The starting design is a helical minibinder of 93 residues that rests its third and fourth helices against a helix-turn-helix protein from Enterobacterales.

Target: MNDINEKLGLFLRNERILNSLSGAELAEILNISQQQVSRYERGQHNFTVKFLIFYCKALHISLDKLITHVFLSESDIEFNAIYTTKFRAVELENSINNNK

Starting binder: MSLEDIAEELFEIVQEQDEDMKEKVAEKLSEIIEILEEDGNESSSVHKFLILAEAIRRLILYLGIEDEVLILSARKLIALIFNYLRKVKERNQ

The two are predicted to dock like this:
Amino acid sequence: MNDINEKLGLFLRNERILNSLSGAELAEILNISQQQVSRYERGQHNFTVKFLIFYCKALHISLDKLITHVFLSESDIEFNAIYTTKFRAVELENSINNNK
Amino acid sequence: MSLEDIAEELFEIVQEQDEDMKEKVAEKLSEIIEILEEDGNESSSVHKFLILAEAIRRLILYLGIEDEVLILSARKLIALIFNYLRKVKERNQ
């Protein structure tokens, strides 16, 4: 799963289920159709940042939960390696001594 | 100031981890968001790091964020931006 909208959609669907909300109930809260809720949950629509924040409010999702479950749940080792490699030429000694 | 320049400054801020790191990070995130919103770029990569940038910024400004979450999420954002910039340069080659 390499599309952010698919990852967001799956996360939000799981959170809806944890909130004991049907798709129709969530659709009413969001003022969109149940079909649109299904499309968002399947990753078939782009989230604007403003709408995503509104969606999270509707499901009582804190933004730190969004970050940790969607953005930080992947291997941090791979992303740390990309980060370190990109800046290695500029900060050679810092990248060797600063693993934090 | 370019997106690349701002991302490099953000990298330095996160590396230094001074007492005012959170304030400096929030300032850079606001600059990133402004550039991207004016550009109207809708690529999947830009969308991903815009969401992350806004989430971190709101946590700093309004909700509170643990230092570890801030550092890890800012590092993730920096990596996403530079991966995007690398892909843009390769596409233009």

Binder helix 3 lies along a largely hydrophobic surface that includes target I4, V49, I53, L63, I67 and F71, while helices 1 and 4 reach target Y83 and F87. Every structure and outcome here is computed, and none has been tested experimentally. Each trial mutates the incumbent, the best binder so far.

Problem: E8, in helix 1, grazes target F87. What does reversing its charge with E8R do?

Solution: The calculation has no real preference, so the incumbent stays. R8 finds no lasting partner, and the binder shifts, shedding some packing on target F79 and F87 that seems dispensable.

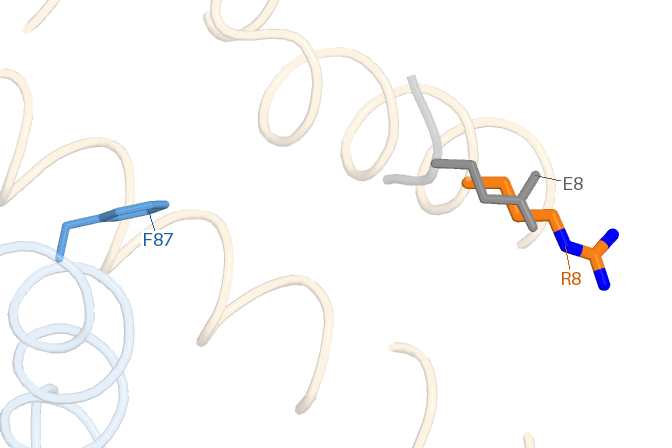
E8R beside target F87, with the old side chain gray, the new one orange and the target blue. Throughout, dashed lines are the polar contacts of just the one model drawn; a bond that most other predictions lack is treated as absent in the text.

Problem: F11, also in helix 1, leans on target Y83 and F87. How does the smaller F11V fare?

Solution: It comes out about level and is not kept. V11 retains target F87, and new contacts, including a hydrogen bond from binder R75 to target Y83, may offset the missing ring.

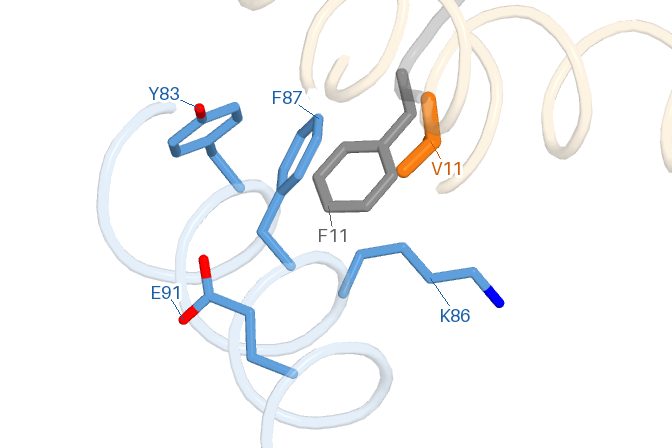
F11V with target Y83, K86 and F87.

Problem: R75, in helix 4, rests against target Y83. What follows from R75M?

Solution: The calculation strongly disfavors it. The binder can no longer be placed reliably, a larger effect than the arginine's contact explains.

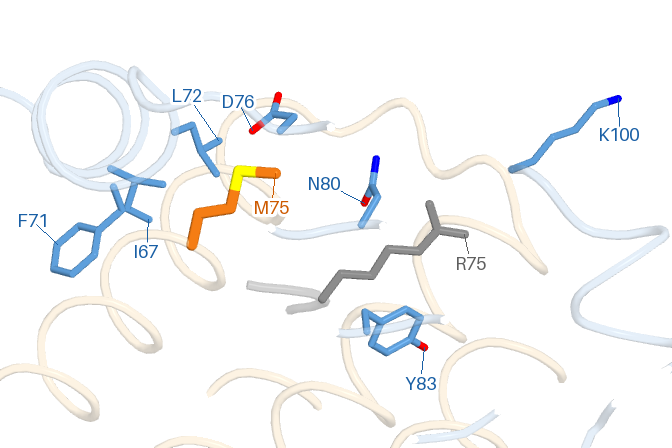
R75M, overlaid on the earlier pose, near target L72, N80 and Y83.

Problem: In helix 3, E54 touches target V49, and R58 touches target I53 and L63. What happens with E54A and R58F?

Solution: The pair is heavily disfavored. No dependable pose emerges. The rigid ring may fit poorly, or alanine may leave target V49 uncovered.

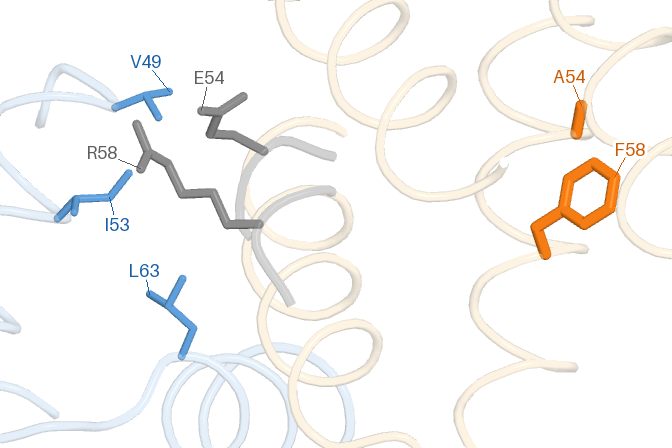
E54A and R58F, overlaid on the earlier pose, with target V49, I53 and L63.

Problem: K48, in helix 3, meets target I4 and F71, while F82, in helix 4, meets target K86 and F87. How do K48E and F82R compare?

Solution: They are favored by the calculation, and both enter the incumbent. E48 keeps the lysine's partners, R82 has no stable contact, and the shifted binder gives up packing on target F79 and F87. The new seating may help, but neither mutation can be credited alone.

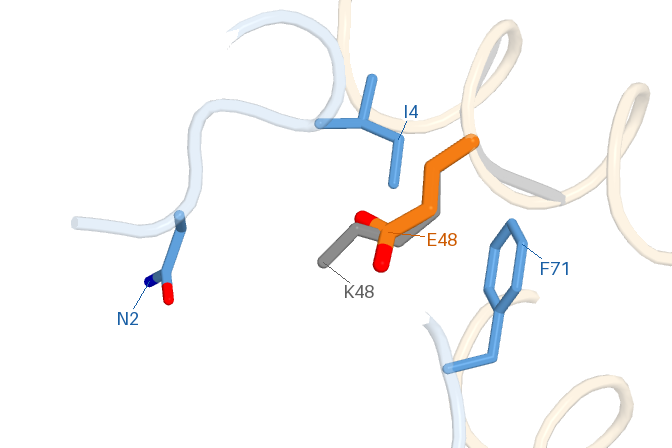
K48E with target N2, I4 and F71, the old binder overlaid on the new pose.

Problem: L52, in helix 3, sits against target I67 and F71, and R75 now only brushes target Y83. What of L52H with R75E?

Solution: This variant is disfavored. H52 keeps both partners, E75 has no steady one, and binder H47 loses its hydrogen bond to the backbone of target F47. A polar ring plausibly suits this oily patch less than leucine, though E75 may contribute.

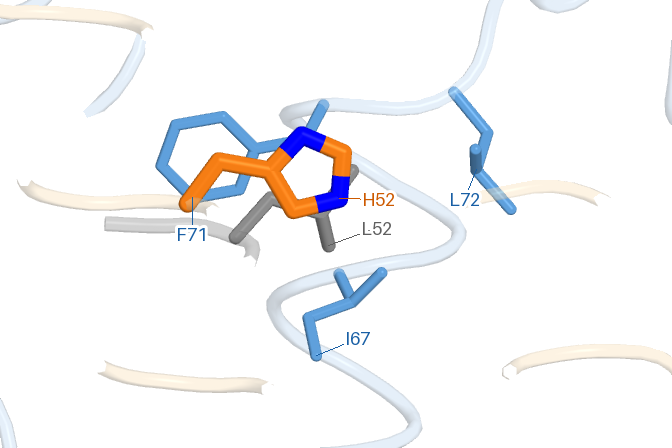
L52H with target I67, F71 and L72.

Problem: H47, in helix 3, makes that backbone hydrogen bond, and E48 contacts target I4 and F71. Where do H47T and E48W lead?

Solution: The calculation disfavors them. W48 spreads onto target N5 and L8 as well, but T47 scarcely reaches target F47. The added packing may not repay the lost hydrogen bond.

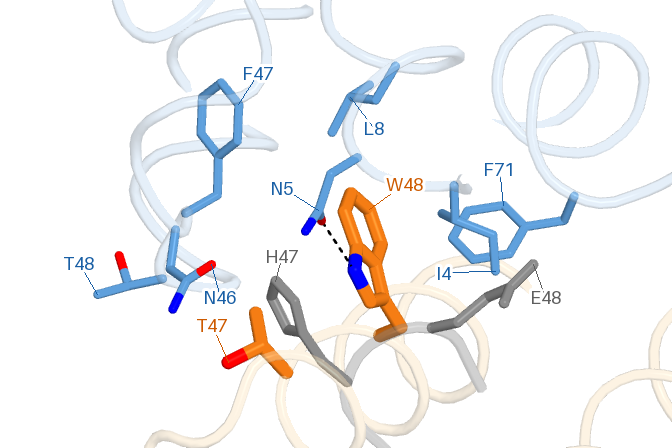
H47T and E48W with target I4, N5, L8, F47 and F71.

Problem: Q17, in a loop, has no regular target partner, and R75 skims target Y83. What do Q17Y and R75Y bring?

Solution: They are neither favored nor disfavored, and are dropped. Y17 stays free, while Y75 settles against target F79 and I82. Extra packing in this region apparently adds little.

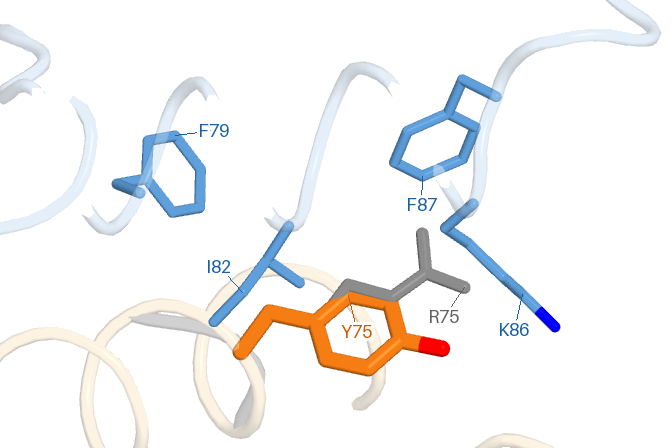
R75Y with target F79 and I82, the old binder overlaid on the new pose.

Problem: In helix 4, D67 lacks a steady contact and E68 lies against target F87. How are D67Y and E68W received?

Solution: The calculation is indifferent, leaving the incumbent in place. Y67 grazes target F87 and W68 moves to target T68 and N80, perhaps an even trade.

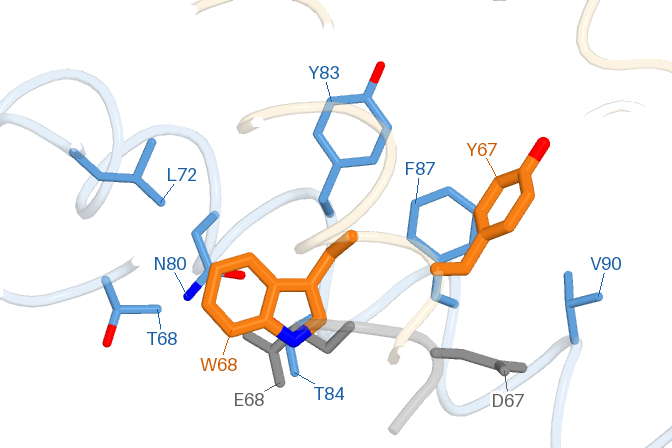
D67Y and E68W with target T68, N80 and F87.

Problem: Binder L52 covers target I67 and F71, and binder L63, further along helix 3, meets target L63. What comes of L52Q and L63I?

Solution: They are disfavored by a wide margin. The binder's placement becomes uncertain. Glutamine, like histidine earlier, puts polar atoms against a hydrophobic patch, although isoleucine's different branching could also matter.

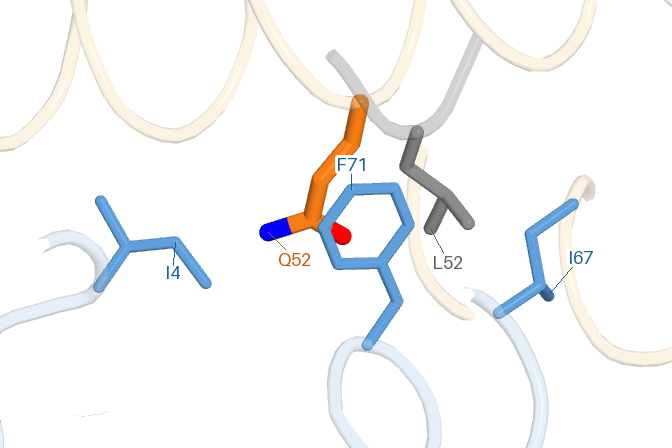
L52Q with target I4, I67 and F71.

Problem: Neither L50, in helix 3, nor I71, in helix 4, holds a target contact. What is the effect of L50M and I71F?

Solution: The result is roughly a tie, and neither is retained. Both new side chains remain off the interface, which probably explains the tolerance.

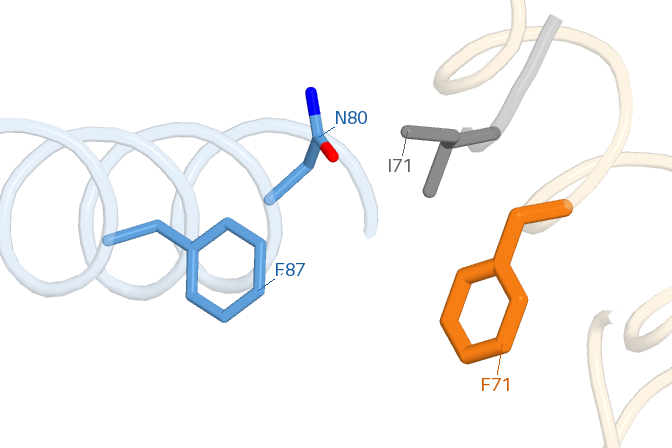
I71F with target N80 and F87.

Problem: R58 now rests on target I53. How does R58I do?

Solution: The calculation strongly favors it, and it joins the incumbent. I58 keeps target I53, while binder I51 gains target V49 and binder A55 gains target L63. A compact, uncharged side chain likely lets helix 3 seat better on this nonpolar surface. The earlier phenylalanine was bulkier and came with E54A.

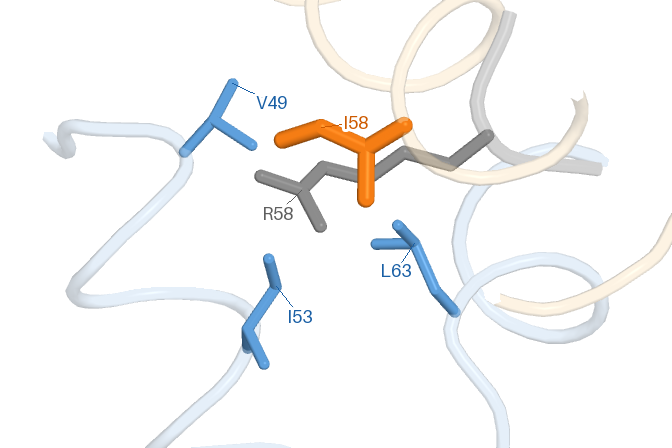
R58I with target V49, I53 and L63.

Problem: E48 currently touches target I4, and binder L63 touches target L63. What if both become aromatic, through E48F and L63Y?

Solution: The combination is sharply disfavored. F48 adds target F71, but Y63 leaves target L63 and merely brushes target I53 and K57, while binder H47 loses its hydrogen bond to target N5. Bulk at either end may unsettle the helix.

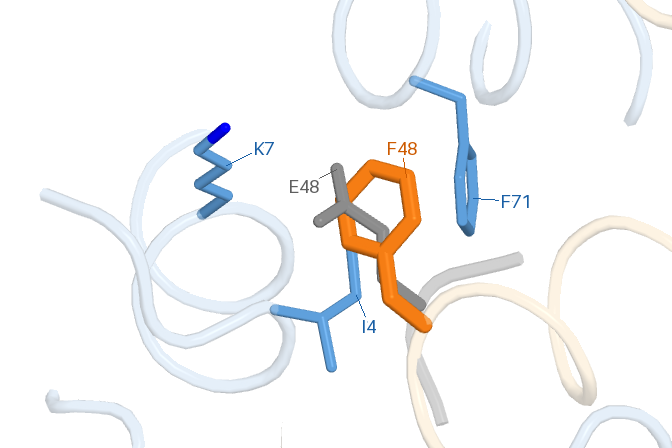
E48F with target I4, K7 and F71.

Problem: H47 hydrogen-bonds to target N5 and the target F47 backbone and touches target N46, while E48 lies against target I4. What do H47L and E48L do?

Solution: The calculation greatly disfavors them. It finds no convincing arrangement for the complex. Leucine's side chain cannot make histidine's hydrogen bonds, a likely cause, though E48L may share in it.

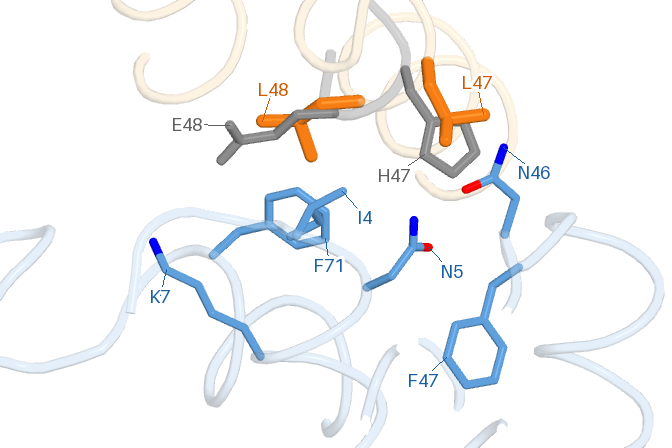
H47L and E48L, overlaid on the earlier pose, with target I4, N5, N46 and F47.

Problem: H47 has those same partners, and A55, midway along helix 3, nestles against target L63 and I67. How about H47E with A55F?

Solution: These are strongly disfavored. E47 bonds to target N5 but not to the backbone. F55 additionally reaches target V49, I53 and L66, yet the binder shifts and its L59 and L63 lose contacts. The ring may wedge the helix out of position.

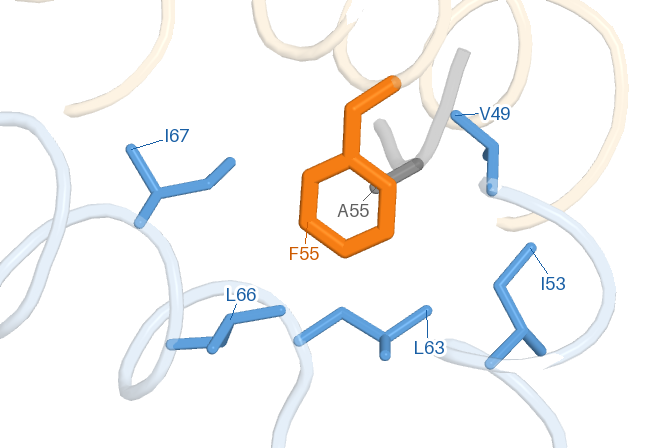
A55F with target V49, I53, L63, L66 and I67.

Problem: F49, in helix 3, has no persistent contact, and binder L72, in helix 4, meets target L72 and N80. What results from F49M and L72R?

Solution: The calculation favors the pair, and both are carried forward. M49 stays off the target and R72 keeps only target L72, while binder E48 regains target F71 and binder I51 gains target I4. Helix 3 may settle more snugly, but the contacts do not reveal which mutation is responsible.

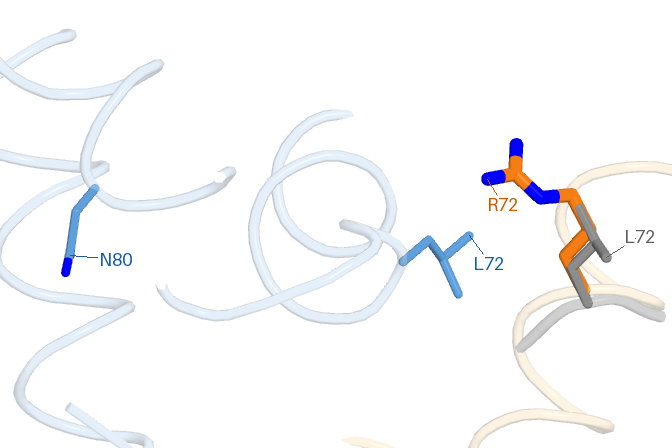
L72R with target L72 and N80.

The best design overall carries K48E, F49M, R58I, L72R and F82R. It is strongly favored over the start, and its interface is predicted with confidence.

Final binder: MSLEDIAEELFEIVQEQDEDMKEKVAEKLSEIIEILEEDGNESSSVHEMLILAEAIRILILYLGIEDEVLIRSARKLIALIRNYLRKVKERNQ

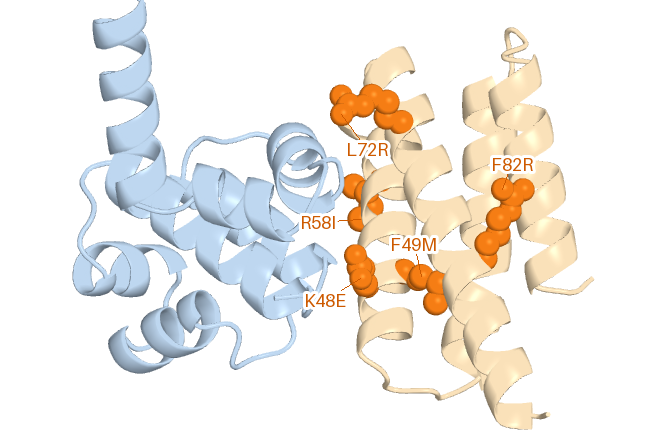
The final complex, with the target pale blue, the binder pale orange and side chains that differ from the start as orange spheres.

Against this target, the predictions favor an interface carried by binder helix 3. They favor histidine at binder position 47, hydrogen-bonded to target N5 and the target F47 backbone. Beyond it, aliphatic side chains at binder 51, 52, 58, 59 and 63, with a small alanine at 55, cover target I4, V49, I53, L63, I67 and F71. Isoleucine at 58 is the only gain traced to a single mutation. Binder E48 and E54 flank this strip, and binder R72 and K76 in helix 4 rest on target L72.

The predictions argue against replacing binder H47, putting polar residues at 52, or placing aromatic rings at 55, 58 or 63, and give no support to large hydrophobic residues at 48. All of those cautions come from paired mutations, whereas R75M is disfavored on its own in the starting design. Rearranging contacts around target F79 to F87 brings little predicted benefit.